Q: The target is the bacillithiol system redox-active protein YtxJ from Bacteroidota.

Target sequence: MSFFGKMFDKKADDKESLPHVFWNCLEEVSFDAIEKQSFEKPIVIFKHSTRCSISRFVWNRFQQDYDIPDEKAVVYYLDLLAYRSISNEIAEKFGVIHQSPQVIVLKEGKAVYNASHDAIEVEKLKFLL

Starting antibody Fv, numbered sequentially along each chain: VH: DVQLQESGPSLVKPSQTLSLTCSVTGDKISFAQWSWIRKFPGNRLEYMGFVNLAGKAYYNPSLKSRISITRDTSKNQYYLDLNSVTTEDTATYYCANRNLRYWGQGTLVTVSA VL: DIVLTQSPATLSVTPGNSVSLSCRASQSVDGYLHWYQQKSHESPRLLIKYVGGLLSGIPSRFSGSGSGTDFTLSINSVETEDFGMYFCQQAYNKIFTFGGGTKLEIK

In silico complex, binder last:
């Protein structure tokens, strides 16, 4: 765990805008906790680049389309511009090439699915969960 | 499916603490974020606050000095404490998840001498 | 605080007619605007998320539109089961606020 990772995470605490009523903030939990959760319930992680028009379009569509019952998955959101170190750790820990926007599904400590850009579809998640 | 149920007193005297429990079934409370909302006579809704997955609470500034939201993951319950109540705190109190998709049935709490 | 102003306060309608309910925000909410229905003796029910995202199981006669500060919930061909209270809610801030509500009642 790097000293600079903690310093960058501290800047994000000043944000007042939380556009994520349906998702948990990934920066608020440890990767060890997420890994343990994945043995009890599938984890969905959405990584979003808040200043990218393609990412905003995909994010808005995903939010409107998402109708999966809460008990089927624990859903996390990550603002990857504010939390680049966390985004890089996801790629390293779970062996998923970083992309943006990107959805990743974890089960039993492993990434079992990922999709990026226009390949992100809520309907495909239903078959995994 | 996720279900929520409020429990607690229906009558509280002014200056006392209003304490409510929300019992959650169908999911572990450690996997989500959980809210308290109240509806006043006259149909005004107020979002009181929430507790996140890590157990950190966030409160409506209008209530900040009086409100506490806590949880007990071993009982799968979360709680509302509202201190120093007045008759203006008379309302129907709801527990709900963070995205307000799942609500308890609500419990009317009357604050009266 | 973001204030949501709903109008009208009460809307009387004959079943079969269409209605529109207004919600105005005191500042832009960036599309984080949701609509709820509450019938007598029931808990609120989420109808529409993110301005126009209709929840599964909600009849298609309900729709939402708007942007910036001005939002509309529309009910095409009101049915008797639709009468009750309607609230808008912003999720732009951590602490949500609700509009004052519109009561939809039979004419």
């Amino acid at each position: 765990m790097s000293f600079f990772g903690k310093m960058f995470d501290k800047k994000a605490d000043d944000k007042e805008s939380l556009p994520h009523v349906f998702w948990n903030c990934l920066e608020e939990v440890s990767f060890d906790a997420i890994e343990k959760q994945s043995f009890e319930k599938p984890i969905v992680i959405f990584k979003h680049s808040t200043r990218c028009s393609i990412s905003r379009f995909v994010w808005n569509r995903f939010q409107q389309d998402y109708d999966i019952p809460d008990e089927k998955a624990v859903v996390y959101y990550l603002d990857l511009l504010a939390y680049r170190s966390i985004s890089n750790e996801i790629a390293e820990k779970f062996g998923v090439i970083h992309q943006s926007p990107q959805v990743i599904v974890l089960k039993e400590g492993k990434a079992v699915y990922n999709a990026s850009h226009d390949a992100i579809e809520v309907e495909k998640l239903k078959f995994l969960l | 499916d996720v279900q929520l149920q409020e429990s607690g007193p229906s009558l509280v005297k002014p200056s006392q603490t209003l304490s409510l429990t929300c019992s959650v079934t169908g999911d572990k409370i450690s996997f989500a974020q959980w809210s308290w909302i109240r509806k006043f006579p006259g149909n005004r809704l107020e979002y009181m606050g929430f507790v996140n997955l890590a157990g950190k609470a966030y409160y409506n500034p209008s209530l900040k000095s009086r409100i506490s939201i806590t949880r007990d993951t071993s009982k799968n319950q979360y709680y509302l404490d509202l201190n120093s109540v007045t008759t203006e705190d008379t309302a129907t109190y709801y527990c709900a998840n963070r995205n307000l998709r799942y609500w308890g049935q609500g419990t009317l709490v009357t604050v009266s001498a | 605080d973001i204030v949501l102003t709903q109008s009208p306060a009460t809307l009387s309608v004959t079943p079969g007619n269409s209605v529109s309910l207004s919600c105005r925000a005191s500042q832009s909410v960036d599309g984080y605007l949701h609509w709820y229905q509450q019938k007598s003796h029931e808990s609120p029910r989420l109808l529409i998320k993110y301005v126009g995202g209709l929840l599964s199981g909600i009849p298609s006669r309900f729709s939402g539109s708007g942007s910036g500060t001005d939002f509309t919930l529309s009910i095409n061909s009101v049915e008797t089961e639709d009468f009750g209270m309607y609230f808008c809610q912003q999720a732009y801030n951590k602490i949500f606020t609700f509009g004052g509500g519109t009561k939809l009642e039979i004419k």

A: All structures and binding effects described here come from computational prediction, not laboratory measurement.

Q: What is the expected outcome of L to I at heavy-chain position 53, relative to the starting design?

A: Binding likely improves, and this variant becomes the current lead. Both side chains rest against target N24 and Y76. Elsewhere, hydrogen bonds form from heavy-chain N99 and Y102 to target D70 and E71, and between the backbones of light-chain Y92 and target H20. Isoleucine's branching near the backbone may settle the fit.

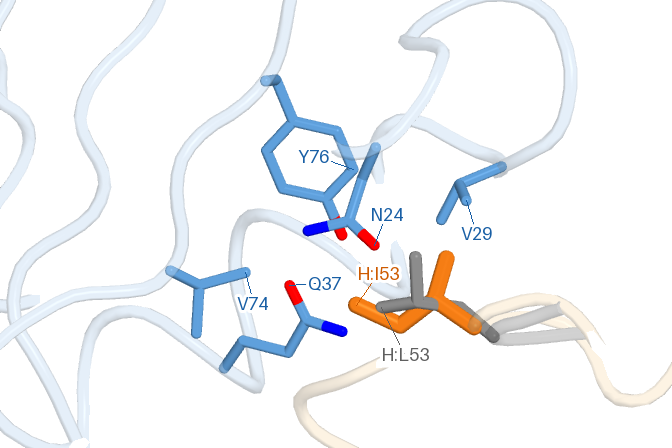
Heavy-chain L53I near target N24 and Y76, with the old side chain gray, the new one orange and target residues blue. These views use one predicted model apiece and draw its polar contacts as dashes; some don't hold up in repeat predictions, and the text doesn't count them.

Q: Is the predicted effect of D to K at heavy-chain position 27 positive, negative or null?

A: Strongly negative, so the current lead stays. The aspartate forms a salt bridge with target K41 and touches E71, whereas lysine pairs with target D70. Heavy-chain N99 and Y102 also lose their hydrogen bonds to target D70 and E71. Reversing the charge beside target K41 probably unsettles this patch.

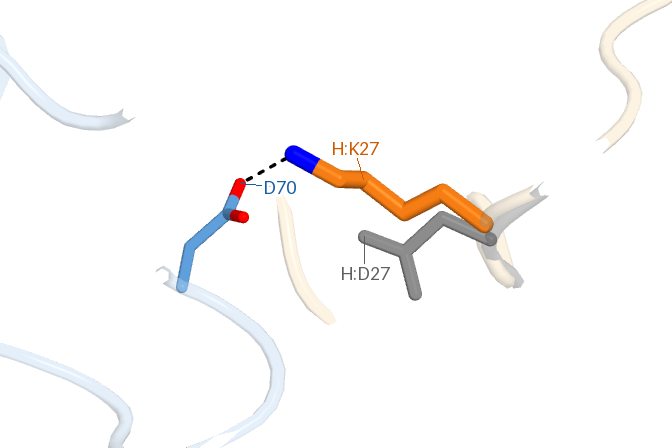
Heavy-chain D27K and target D70, with the old binder laid onto the new pose.

Q: Does F to H at heavy-chain position 31 improve or worsen predicted binding?

A: Neither; it looks neutral and is not kept. Phenylalanine lies against target Q37, E40, K41 and V74. Histidine gives up Q37 but adds a hydrogen bond to E40, apparently an even trade.

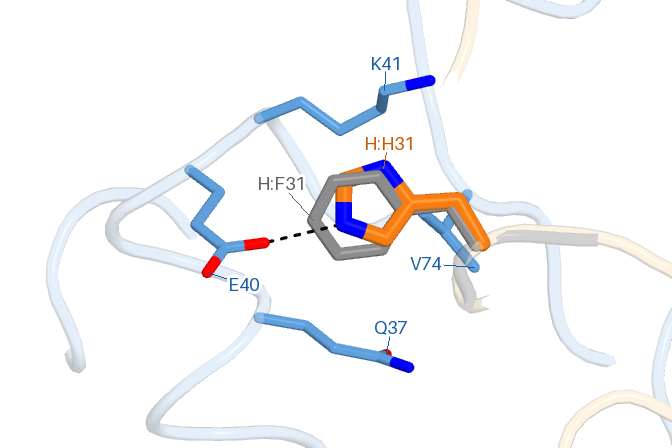
Heavy-chain F31H with target Q37, E40, K41 and V74.

Q: How does Y to P at light-chain position 50 alter recognition of the target?

A: Predicted recognition is essentially unchanged, and tyrosine stays. Proline keeps the contact with target F22 but loses the hydrogen bonds to Q63 and Q64, suggesting that these contribute little. Light-chain F96 gains contact with target V21, which may compensate.

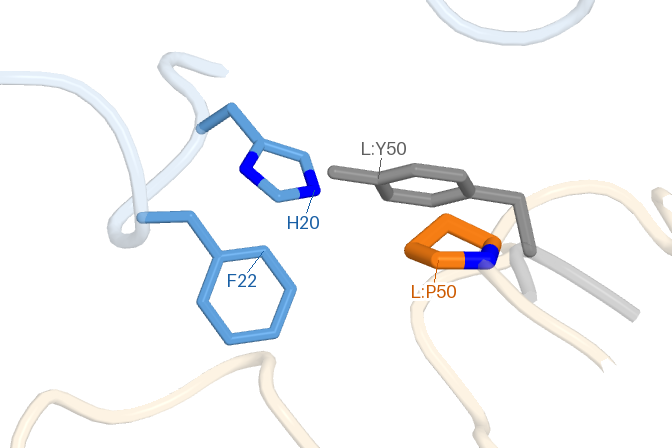
Light-chain Y50P near target H20 and F22, with the old binder laid onto the new pose.

Q: With K to N at heavy-chain position 28, the variant and the current lead bind about equally. True or false?

A: False; the variant is predicted to bind worse and is dropped. Lysine makes a salt bridge with target E40, while the shorter, uncharged asparagine finds no lasting partner. Losing that charge pair is the likely cost.

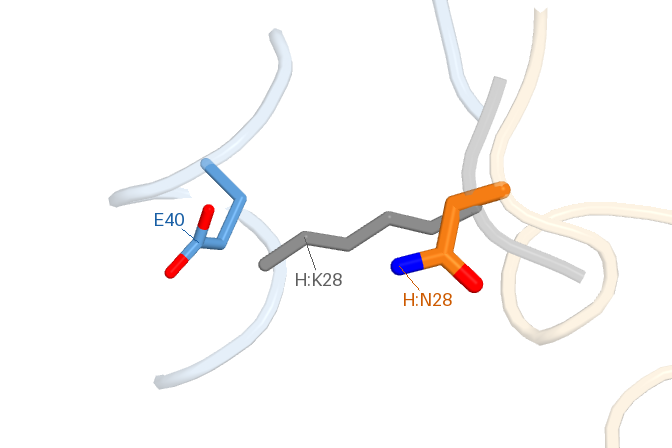
Heavy-chain K28N and target E40.

Q: What is expected from G to N at light-chain position 52?

A: Binding is likely comparable to the current lead, which stands. Glycine only grazes target Q64, and asparagine forms a hydrogen bond with it. Such a bond may do little more than replace one with water.

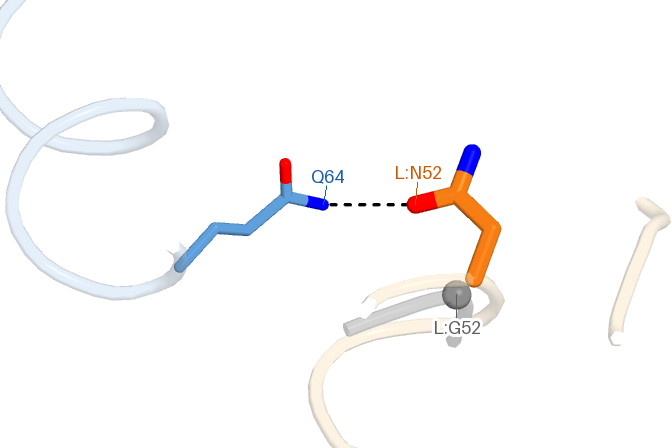
Light-chain G52N and target Q64.

Q: Is the effect of Y to S at light-chain position 92 positive, negative or null?

A: Null in the predictions, so tyrosine remains. It leans on target P19 and makes a backbone hydrogen bond with H20, while serine merely brushes target S17, L18 and P19. The ring seems dispensable here.

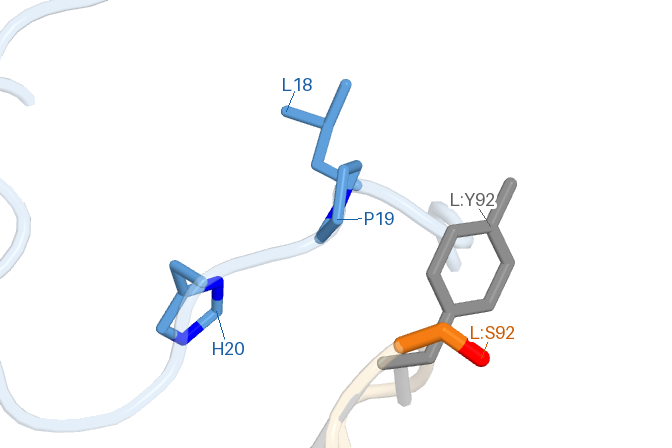
Light-chain Y92S with target L18, P19 and H20.

Q: Does Y to A at heavy-chain position 58 help or hurt binding?

A: Neither, by prediction, and the current lead holds. Alanine loses the tyrosine's hydrogen bond to target E28 and makes no stable replacement. That bond appears to add little, perhaps because heavy-chain N52 also engages this glutamate.

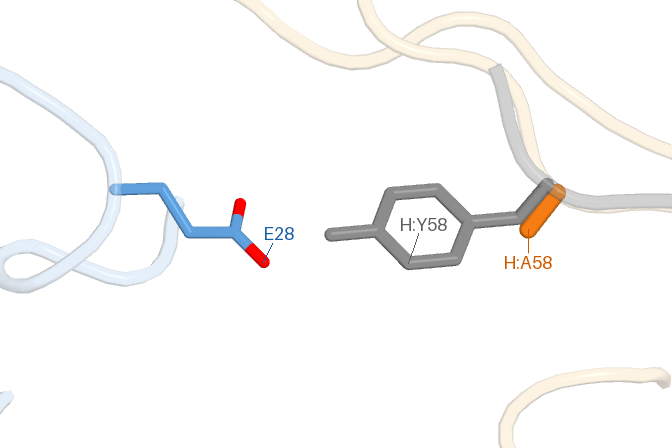
Heavy-chain Y58A and target E28.

Q: How is recognition altered by combining Q to S at heavy-chain position 33 with I to P at heavy-chain position 53?

A: Predicted recognition worsens, and neither mutation is kept. Glutamine lies against target N24 and hydrogen-bonds to it, but serine hardly reaches it. Proline retains target N24 while exchanging Y76 for V29. Either loss could matter, and this variant cannot separate them.

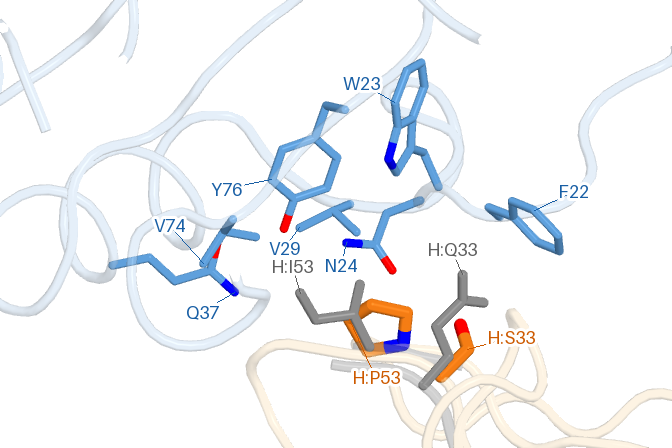
Heavy-chain I53P and Q33S near target N24, V29 and Y76.

Q: Pairing F to N at heavy-chain position 31 with Q to V at heavy-chain position 33 leaves binding about equal. True or false?

A: False; predicted binding is much worse, and the pair is discarded. Asparagine keeps target V74 but loses Q37, E40 and K41. Valine cannot make the glutamine's hydrogen bond and scarcely meets target N24. The smaller side chains probably leave this surface poorly covered, though their shares of the loss are unknown.

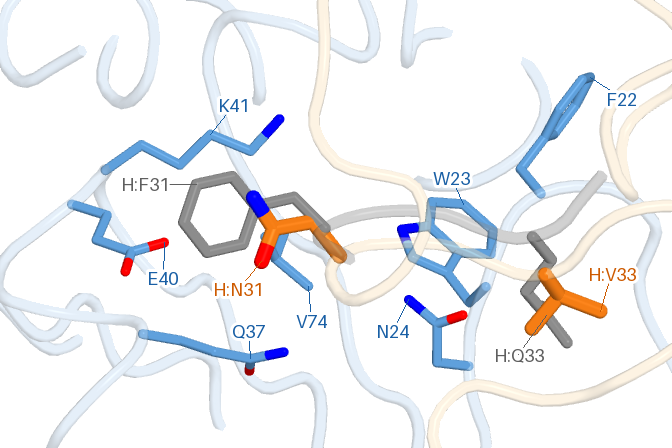
Heavy-chain F31N and Q33V near target N24, Q37, E40, K41 and V74.

Q: What is the expected outcome of Y to I at heavy-chain position 102?

A: Likely comparable to the current lead, so tyrosine stays. It contacts target D70 and hydrogen-bonds to E71, whereas isoleucine only skims D70. New contacts from heavy-chain R98 and light-chain F96 to target V21 may offset the loss.

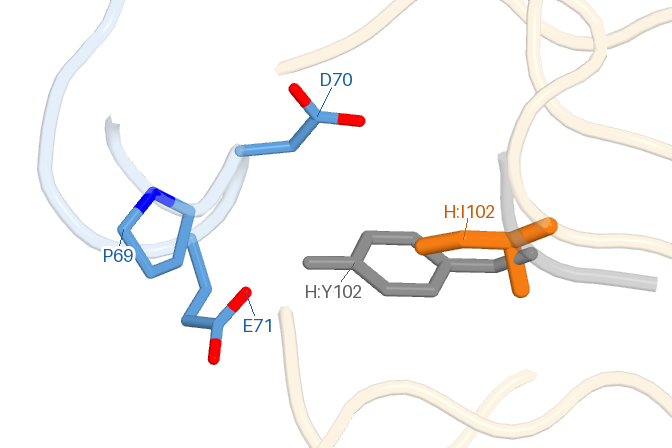
Heavy-chain Y102I with target P69, D70 and E71.

Q: Is the predicted effect of F to L at heavy-chain position 31 positive, negative or null?

A: Positive, and this variant becomes the current lead. Leucine touches the same target residues as phenylalanine: Q37, E40, K41 and V74. The contacts alone do not explain the gain. A flexible aliphatic group may fit against the valine and the carbon stems of its polar neighbours better than a flat ring does.

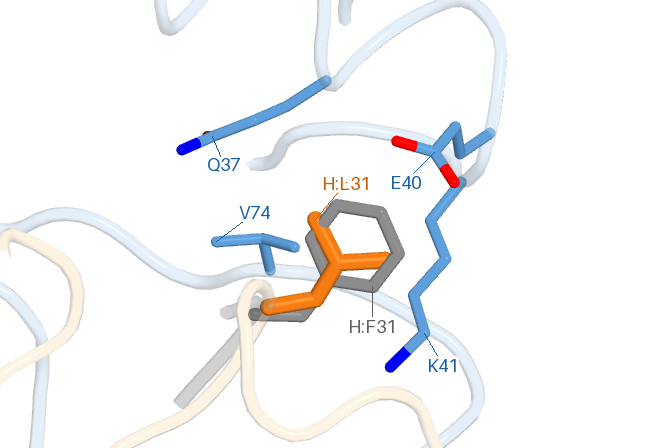
Heavy-chain F31L with target Q37, E40, K41 and V74.

Q: Does D to T at heavy-chain position 27 improve or worsen binding?

A: It worsens predicted binding, so aspartate stays. The salt bridge with target K41 becomes a hydrogen bond, and the contact with target E71 disappears. Together with the larger loss for lysine, this suggests that the position needs negative charge.

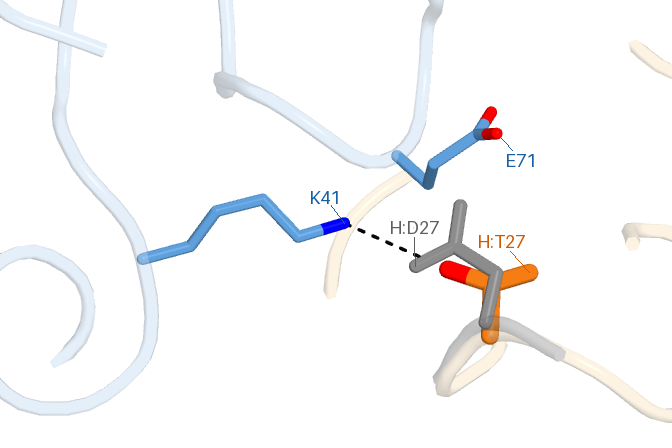
Heavy-chain D27T with target K41 and E71.

Q: How does N to H at heavy-chain position 97 alter recognition?

A: Modelled recognition is unchanged, and the mutation is not adopted. Histidine loses the asparagine's hydrogen bond to target D70 and makes only glancing contact. Heavy-chain Y102 switches its hydrogen bond from target E71 to D70, possibly filling in.

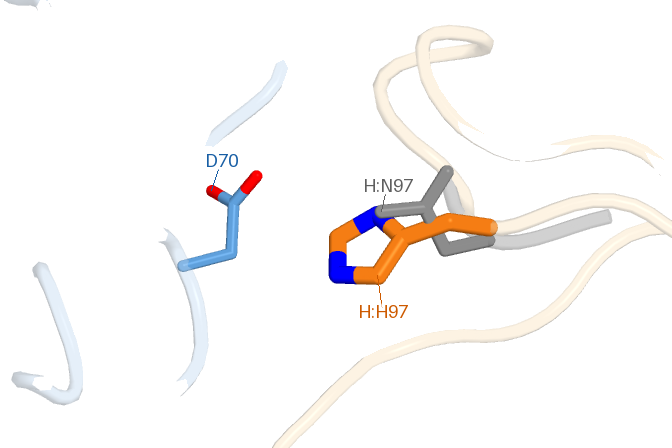
Heavy-chain N97H and target D70.

Q: With G to S at light-chain position 52, the variant binds about as well as the current lead. True or false?

A: True according to the predictions, and glycine remains. Both residues just brush target Q64. As with asparagine, a small polar addition here seems to make no difference.

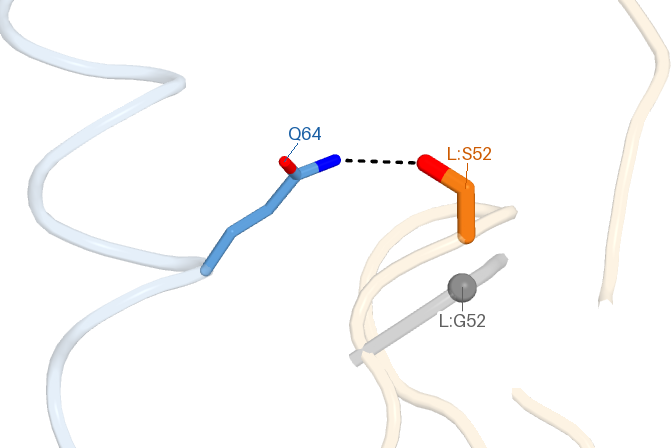
Light-chain G52S and target Q64.

Q: What is expected from N to L at heavy-chain position 52 together with Y to F at light-chain position 32?

A: Binding is likely severely impaired, so the current lead stands. Leucine cannot replace the asparagine's hydrogen bond to target E28. Phenylalanine still meets target P19 but, lacking the hydroxyl, loses the hydrogen bond to W59. Heavy-chain I53 also parts from target Y76. Removing these polar groups probably drives the loss, but neither mutation is tested alone.

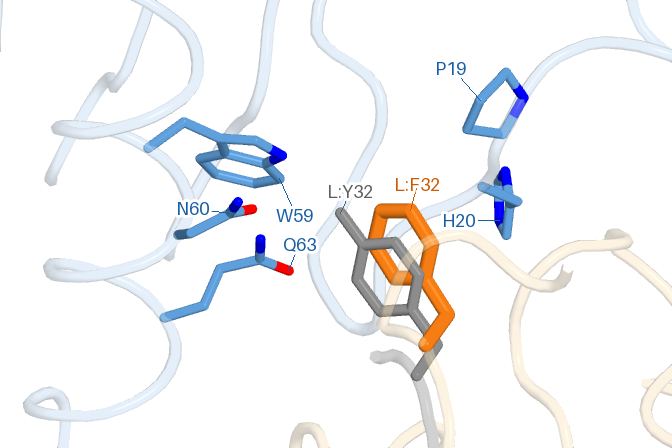
Light-chain Y32F near target P19, W59 and Q63.

Q: Is the combined effect of S to K at heavy-chain position 30 and N to R at heavy-chain position 99 positive, negative or null?

A: The prediction is positive, and both mutations enter the current lead. Serine has no persistent partner, while lysine forms a salt bridge with target E40. Arginine keeps the asparagine's contact with target F22, turns its hydrogen bond with D70 into a salt bridge, and also lies against W23. Heavy-chain L31 loses contact with target E40. Matching the acidic residues plausibly helps, though neither mutation can be credited alone.

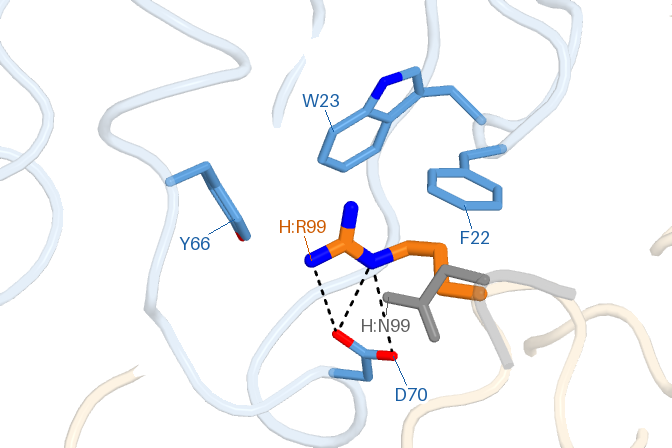
Heavy-chain N99R with target F22, W23, Y66 and D70.

Q: Which design is best overall?

A: That last variant, carrying heavy-chain S30K, F31L, L53I and N99R with an unchanged light chain. It is predicted to bind far better than the starting design, with a confidently modelled interface.

Final sequence: VH: DVQLQESGPSLVKPSQTLSLTCSVTGDKIKLAQWSWIRKFPGNRLEYMGFVNIAGKAYYNPSLKSRISITRDTSKNQYYLDLNSVTTEDTATYYCANRRLRYWGQGTLVTVSA VL: DIVLTQSPATLSVTPGNSVSLSCRASQSVDGYLHWYQQKSHESPRLLIKYVGGLLSGIPSRFSGSGSGTDFTLSINSVETEDFGMYFCQQAYNKIFTFGGGTKLEIK

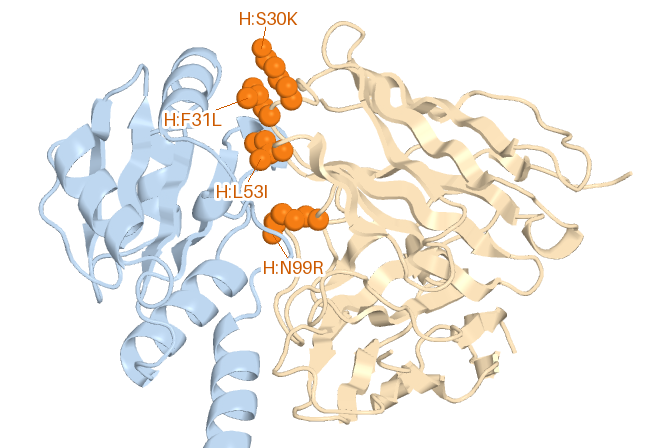
The whole final complex, with the target pale blue, the binder pale orange and side chains that differ from the start as orange spheres.

Q: What does this target want from a binder?

A: The predictions favor matched charges around target E40 and K41: an acid at heavy-chain 27 facing K41 and a base at heavy-chain 28 facing E40. They also favor, as a pair, lysine at heavy-chain 30 for target E40 and arginine at heavy-chain 99, which reaches target D70 while lying against F22 and W23.

For packing, they favor leucine at heavy-chain 31, against target Q37, K41 and V74, and isoleucine at heavy-chain 53, against target N24 and Y76. Heavy-chain Q33, heavy-chain N52 and light-chain Y32 look worth keeping as hydrogen-bonding residues, although that evidence comes only from paired mutations.

Light-chain 50, 52 and 92 and heavy-chain 58, 97 and 102 tolerate the individual mutations tried, so a hydrogen bond gained or lost need not change predicted affinity. The predictions argue against neutralising heavy-chain 27 or 28, and especially against reversing the charge at 27, shrinking heavy-chain 31 and 33 together, or removing the polar groups of heavy-chain 52 and light-chain 32 together.